The target is a bacterial addiction module antidote protein of the HigA family.

Target sequence: MIPENRLPTSPGEILLEEFLKPLGITQTMLATHLSIPVRRVNDIVKGKRAVSLETAQLLAGAFRTTPQFWMNAQTAHDLATHRIEVEVEPLVKVA

Starting nanobody, numbered sequentially along its chain: QVQLQESGGGLVQPGGSLRLSCAASGRTSGVIGSSWFRQAPGKEREFVAVALGIRSTTFYADSVQGRFTVSRDDAKNTVYLQMNSLKPEDTAVYYCAILILRSPSSWSHYWGQGTQVTVSA

A model of the two together, with the target as the first chain:
């Protein structure tokens, strides 16, 4: 059973597991449809390349999502994987 | 909840044609892709065709390119697979699958029960 949400899942993993595989779409088919190099799709899927604003718009067109969906997934993944370890005190005291 | 029902399978001679239908019922808004897969006895399920997006961009497995055509009728919530020039190796159970986007962060996959296509010499 596939969960409705997986956090913090990379946008590349979401693309592969939730969009491409269920429809039988290969990375080459997607790349051809988007008119981009297959290596760009592969690097995104592998997590070696972030989803850019351009790519988010292309994916949104292909899958009828918003571009914001892909950008938000990228941001959530980045925040989970690049956490700072310092705690920062608020500039103002709580009321 | 969505249910998918395939129909249109049957027995056909080589060189013949069949049209498969996959009717979706229930909460069907938000379909972003509709695919056909097939599974022959003793083999893994394999991709056949997909109709993707509003413009129904299509892709086909190499083995069926030029012989099969996928199409959609959104008013009827139905996807079709027109199969021409059928060969014995096309014999399989054919399944439809859809991907539905419910919200910006929620999607669901649904599969039909399958319909048998038999191409006998």
């Amino acid at each position: 059973m596939i969960p409705e949400n997986r956090l913090p899942t990379s946008p590349g993993e979401i693309l592969l597991e939730e969009f491409l595989k269920p429809l039988g779409i290969t990375q080459t088919m997607l790349a051809t449809h988007l008119s981009i190099p297959v290596r760009r799709v592969n690097d995104i899927v592998k997590g070696k390349r972030a989803v850019s604003l351009e790519t988010a718009q292309l994916l949104a067109g292909a899958f009828r999502t918003t571009p914001q969906f892909w950008m938000n997934a990228q941001t959530a993944h980045d925040l989970a994987t690049h956490r700072i370890e310092v705690e920062v005190e608020p500039l103002v005291k709580v009321a | 909840q969505v249910q998918l029902q395939e129909s249109g399978g049957g027995l056909v001679q080589p060189g013949g044609s069949l049209r498969l239908s996959c009717a979706a019922s229930g909460r069907t808004s938000g379909v972003i892709g509709s695919s056909w897969f097939r599974q022959a006895p003793g083999k893994e399920r394999e991709f056949v065709a997909v109709a993707l997006g509003i413009r129904s961009t299509t892709f086909y497995a190499d083995s069926v390119q030029g012989r099969f055509t996928v199409s959609r009728d959104d008013a009827k919530n139905t996807v079709y697979l027109q199969m021409n020039s059928l060969k014995p190796e096309d014999t399989a159970v054919y399944y439809c699958a859809i991907l539905i986007l419910r919200s910006p962060s929620s999607w669901s996959h649904y599969w039909g029960q399958g319909t048998q296509v038999t191409v006998s010499a």

All structures and binding effects described here are computed, not measured.

## Candidate 1

Isoleucine in place of the nanobody's Val31, proline in place of Ile54 and glutamine in place of Trp107 are together predicted to weaken binding. Trp107, in CDR3, lies against target Ile14, Glu18, Phe19 and Phe69 and hydrogen-bonds to Glu18. Glutamine reaches only Glu18 and Phe19, without that bond. Position 31 also loses its backbone hydrogen bond to target Arg64, while Pro54 stays against Arg64. Either loss could matter, and the starting design remains the baseline.

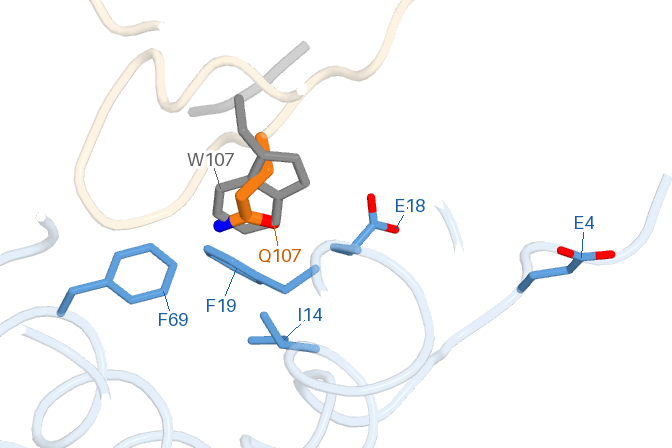
Glutamine (orange, new) in place of Trp107 (gray, old), with target residues including Ile14, Glu18, Phe19 and Phe69 in blue. These views use one predicted model apiece and draw its polar contacts as dashes; the description keeps to bonds found in a majority of the models.

## Candidate 2

Alanine in place of Gly33 is strongly disfavored by the calculation. This CDR1 glycine only grazes target Leu23, yet the mutant has no reliable binding pose. There may be no room for a methyl group, or the loop may need glycine's backbone flexibility.

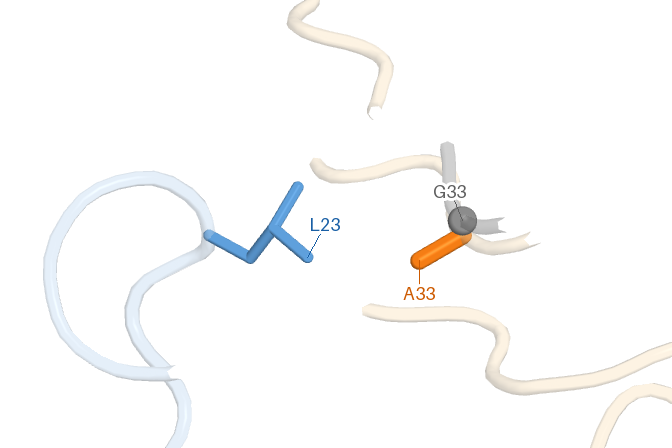
Alanine in place of Gly33, beside target Leu23.

## Candidate 3

Isoleucine in place of Val31, phenylalanine in place of Leu52 and arginine in place of Leu101 are predicted to be harmless overall. In CDR2, Phe52 keeps target Ile25 and Phe63 and adds His33, while the nanobody's Thr57 and Phe59 also gain contacts. Position 101 shifts from target Thr65 to a hydrogen bond with Arg64's backbone, but position 31 loses its own bond to Arg64. Gains and losses may cancel, and the baseline stands.

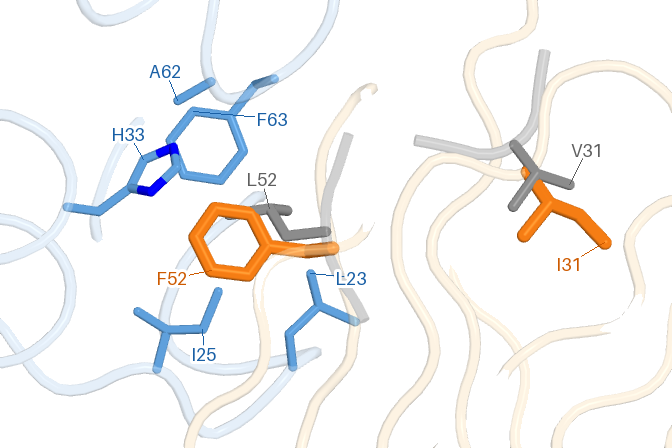
Phenylalanine in place of Leu52 and isoleucine in place of Val31, with target Ile25, His33 and Phe63.

## Candidate 4

With isoleucine in place of Val31, glutamine in place of Trp107 and valine in place of His109, the predicted effect is negative. Position 31 keeps its bond this time, but positions 107 and 109 both lose hydrogen bonds to target Glu18, and the tryptophan's broad packing shrinks. This suggests a cost in loosening the hold on Glu18 and its surroundings.

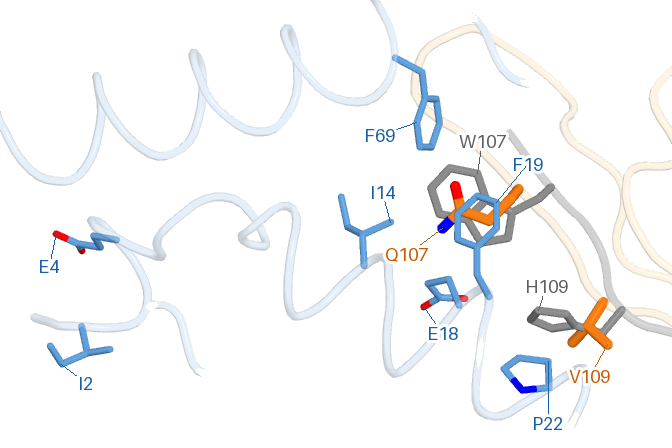
Glutamine in place of Trp107 and valine in place of His109, with target Glu18, Phe19 and Pro22.

## Candidate 5

The calculation disfavors proline in place of Ile32, valine in place of Ser34 and phenylalanine in place of Trp107. Phe107 covers the same residues as tryptophan, but its ring cannot donate a hydrogen bond to target Glu18. Pro32 lets go of target Phe19 and Arg64, another possible cost, while position 34 remains marginal.

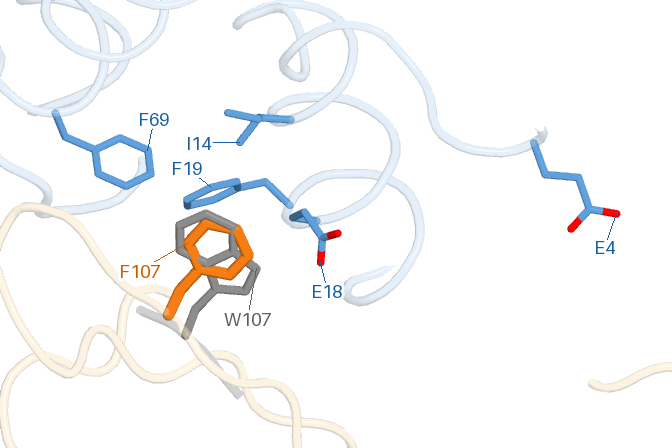
Phenylalanine in place of Trp107, with target Ile14, Glu18, Phe19 and Phe69.

## Candidate 6

Serine in place of Gly53, leucine in place of Ala97 and proline in place of Ser105 leave predicted binding about the same. The longer Leu97 settles against target Pro22, while the other two stay peripheral. Elsewhere, nanobody Phe47 gains target Leu23 and nanobody Ile32 loses target Arg64. None of the mutations is kept.

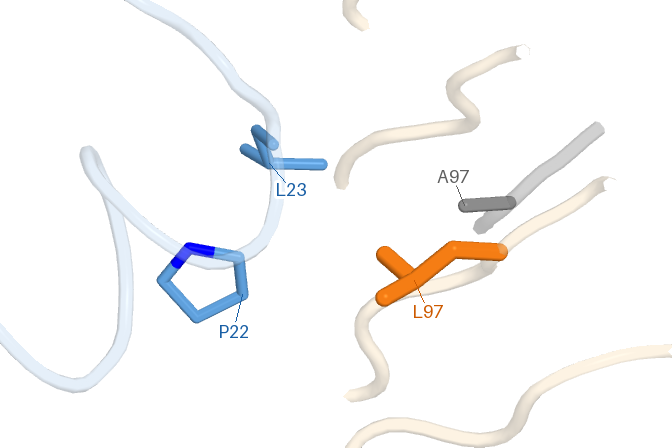
Leucine in place of Ala97, with target Pro22 and Leu23.

## Candidate 7

Serine in place of Thr57, arginine in place of Leu101 and glutamine in place of Trp107 are predicted to strengthen binding. Unlike in candidates 1 and 4, Gln107 hydrogen-bonds to target Glu18 while resting on Phe19, and its amide is a natural partner for a carboxylate. Arg101 keeps leucine's contact with target Thr65, and Ser57 eases away from target His33. These contacts do not fully explain the gain, and no single mutation can be credited. All three enter the baseline.

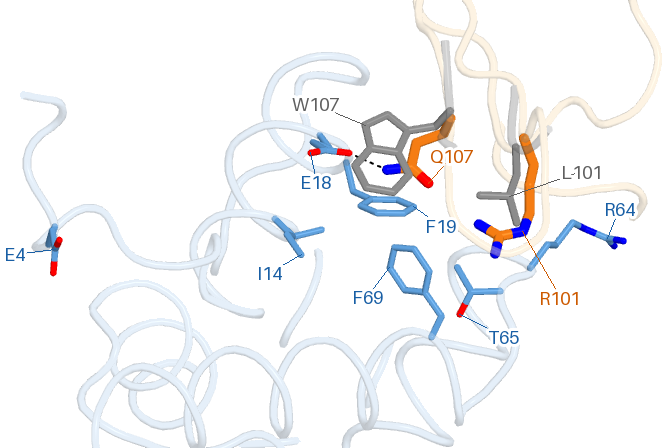
Glutamine in place of Trp107 and arginine in place of Leu101, with target Glu18, Phe19 and Thr65.

## Candidate 8

Tyrosine in place of Phe59, tyrosine in place of Ser105 and leucine in place of Gln107 make the nanobody far less likely to bind, by the model. No dependable pose emerges. Leucine's side chain cannot hydrogen-bond to target Glu18, and a hydroxyl at position 59 might disturb packing against target Met29 and His33.

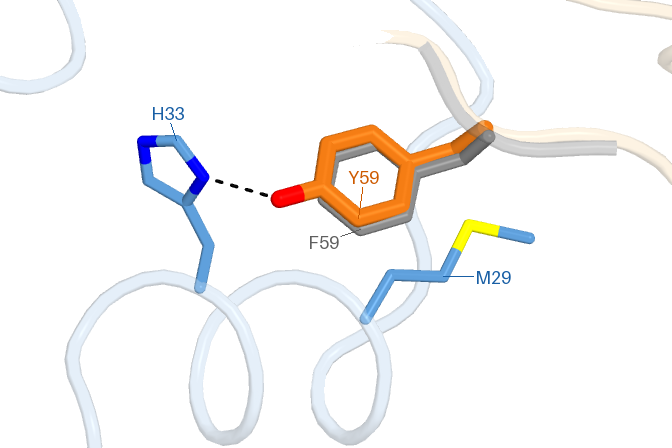
Tyrosine in place of Phe59, with target Met29 and His33.

## Candidate 9

Valine in place of Ile32 is predicted to be harmless but brings no gain, so it is not kept. The shorter branched side chain still meets target Phe63 and also touches Arg64, apparently doing much the same job.

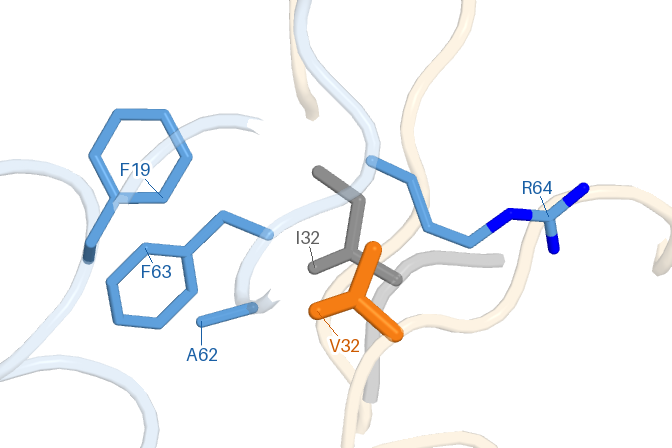
Valine in place of Ile32, with target Phe19, Phe63 and Arg64.

## Candidate 10

Glutamine in place of Val31, with tryptophan in place of both Ile32 and Ser105, is predicted to be very harmful. The model cannot place the nanobody with confidence. Ile32 sits against target Phe63, where a bulky indole may not fit, although the two more peripheral mutations could contribute.

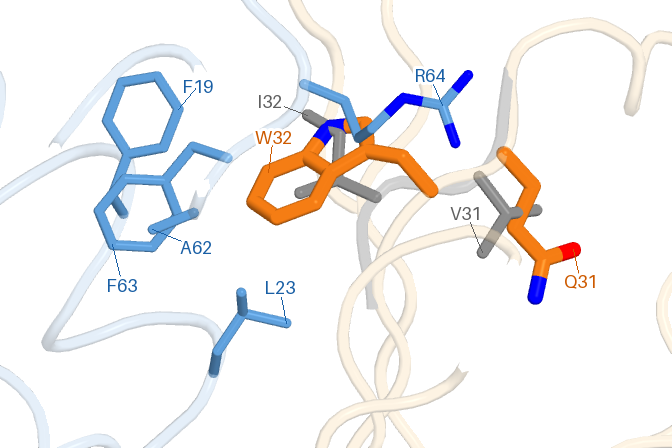
Tryptophan in place of Ile32 and glutamine in place of Val31, with target Phe19, Phe63 and Arg64.

## Candidate 11

For methionine in place of Ser105, the predicted effect is neutral. Both side chains merely brush target Phe69, so the added hydrophobic length seems to find little to bury. Serine stays.

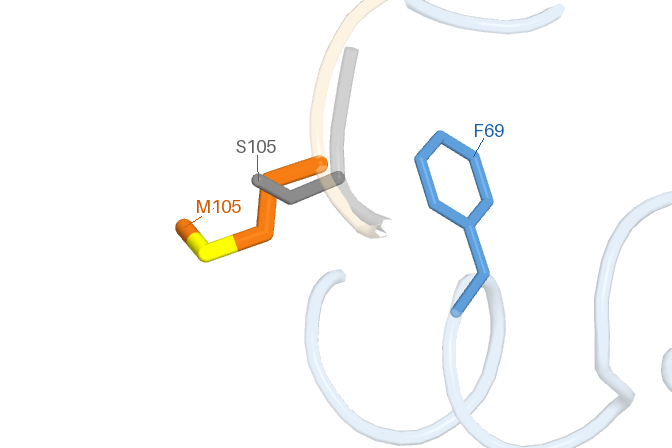
Methionine in place of Ser105, near target Phe69.

## Candidate 12

Arginine in place of Ala97, serine in place of Arg101 and isoleucine in place of Pro104 are heavily disfavored by the calculation. With no trustworthy pose, the cause is uncertain. Arg97 may crowd target Pro22, Ser101 may fall short of target Thr65, and losing proline may loosen CDR3.

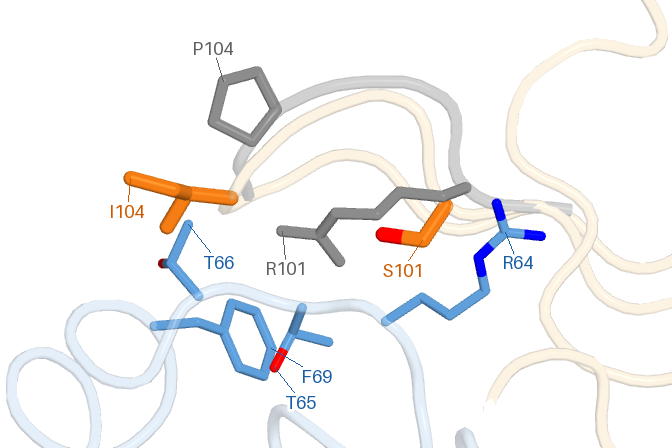
Serine in place of Arg101 and isoleucine in place of Pro104, with target Thr65 and Phe69.

## Candidate 13

Leucine in place of Ser57, glycine in place of Arg101 and histidine in place of Ser105 are predicted to weaken binding greatly. Leu57 makes fuller contact with target His33 and His105 stays peripheral, but Gly101 loses target Thr65. As in candidate 12, removing a long side chain at position 101 is a plausible cause.

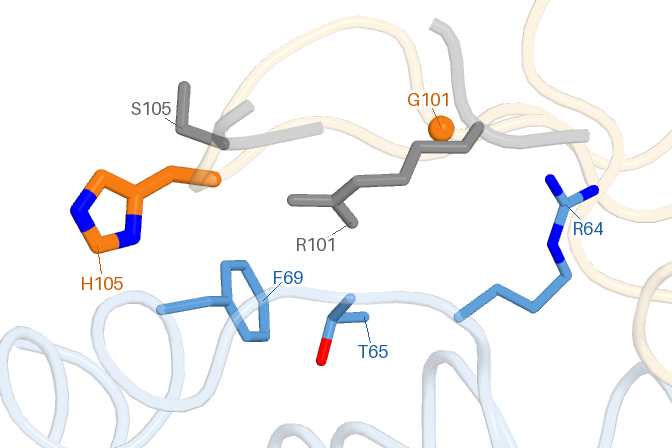
Glycine in place of Arg101 and histidine in place of Ser105, with target Arg64, Thr65 and Phe69.

## Candidate 14

Phenylalanine in place of Leu52 and tyrosine in place of Ser105 are favored by the calculation. In the baseline, Leu52 rests only on target Ile25. The larger ring also reaches target His33, as in candidate 3, and nanobody Ser57 now lies against that histidine too. Tyr105 hardly meets target Phe69, so Phe52 seems the likelier contributor, though it is not tested alone. Both are carried forward.

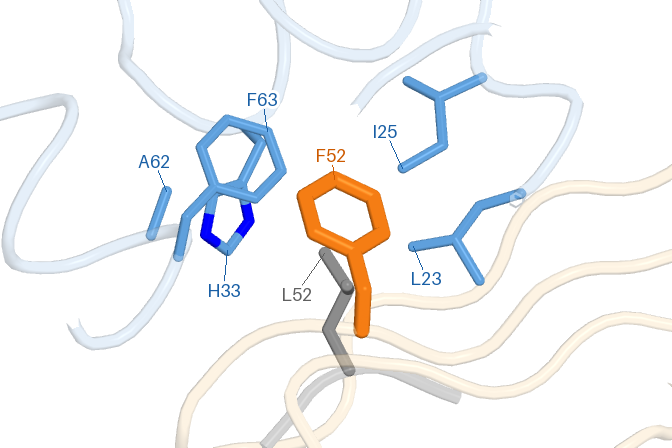
Phenylalanine in place of Leu52, with target Ile25, His33 and Phe63.

## Candidate 15

Valine in place of His109 is predicted to be helpful and joins the baseline. The histidine no longer has its original bond to target Glu18 and rests only on Pro22, a contact valine preserves. A compact nonpolar side chain may suit the proline ring better, though the contacts show no gain, and nanobody Arg101 even loses one with target Phe69. The same mutation is part of disfavored candidate 4, so a combination's outcome need not apply to each member.

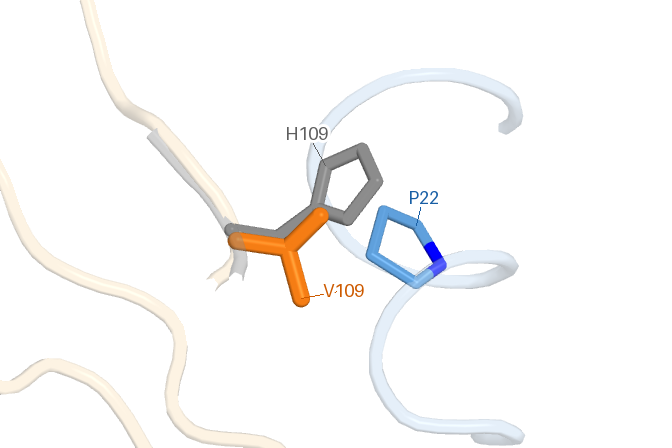
Valine in place of His109, beside target Pro22.

## Candidate 16

On this baseline, valine in place of Ile32 again has a neutral predicted effect. It retains target Phe63 but loses Phe19, suggesting that Phe63 is the more important partner here. Isoleucine stays.

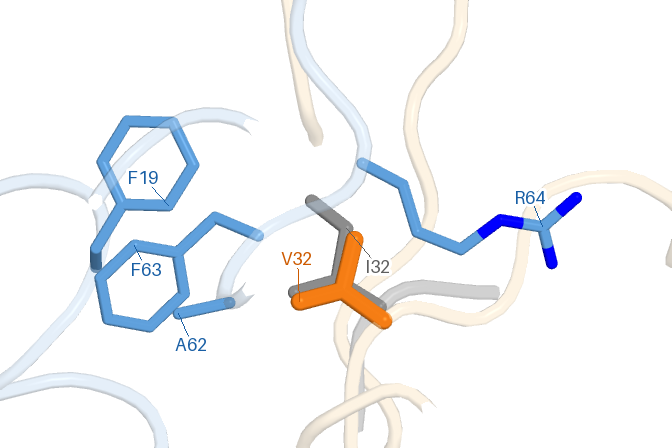
Valine in place of Ile32, near target Phe19, Ala62 and Phe63.

## Candidate 17

Proline in place of Ile54 is neither favored nor disfavored by the calculation. It turns a glancing contact with target Gly61 into closer packing without evident benefit, and is not adopted.

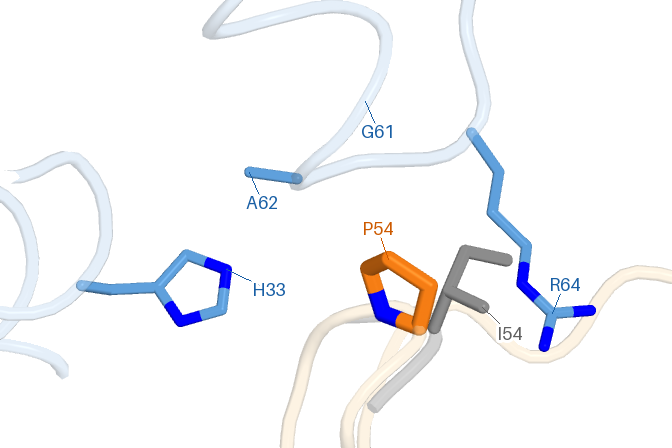
Proline in place of Ile54, with target Gly61, Ala62 and Arg64.

## The resulting design

The best design is candidate 15, which is far more likely to bind than the starting nanobody, by the model, and has a confidently predicted interface. Its new residues are Phe52, Ser57, Arg101, Tyr105, Gln107 and Val109.

Final sequence: QVQLQESGGGLVQPGGSLRLSCAASGRTSGVIGSSWFRQAPGKEREFVAVAFGIRSSTFYADSVQGRFTVSRDDAKNTVYLQMNSLKPEDTAVYYCAILIRRSPYSQSVYWGQGTQVTVSA

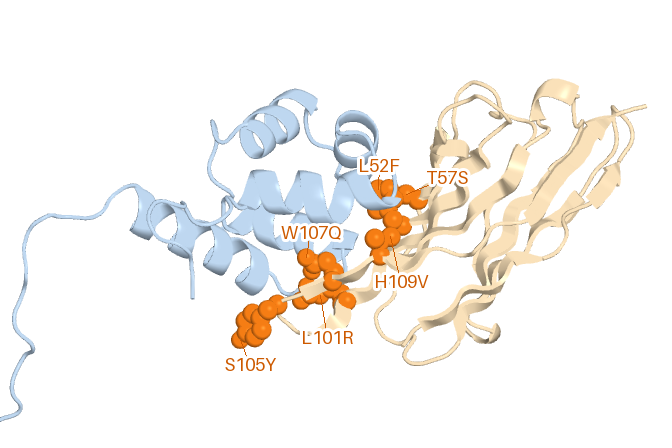
The final complex, with the target pale blue, the nanobody pale orange and the side chains that differ from the start as orange spheres.

## What the target wants

The predictions favor a largely hydrophobic binding face. Nanobody Phe52 covers target Ile25, Leu30, His33 and Phe63, while Phe37, Phe47, Val50 and Phe59 of the nanobody line the target stretch from Leu23 to Thr32. Aliphatic side chains suit the neighboring surface: isoleucine or valine at 32 against target Phe63, leucine at 99 against target Phe19 and Leu23, and valine at 109 against target Pro22.

The favored design also makes hydrogen bonds, from Gln107 to target Glu18, Ser57 to target His33, Ser35 to the backbone of target Leu23, and the backbone of Val31 to target Arg64. A long side chain at 101, reaching target Thr65, appears useful, while position 54 tolerates proline and position 105 accepts larger residues.

The clearest mutation to avoid is alanine in place of Gly33. On evidence from combinations only, the predictions also argue against proline or tryptophan at 32, very short residues at 101, and side chains at 107 that cannot hydrogen-bond to target Glu18.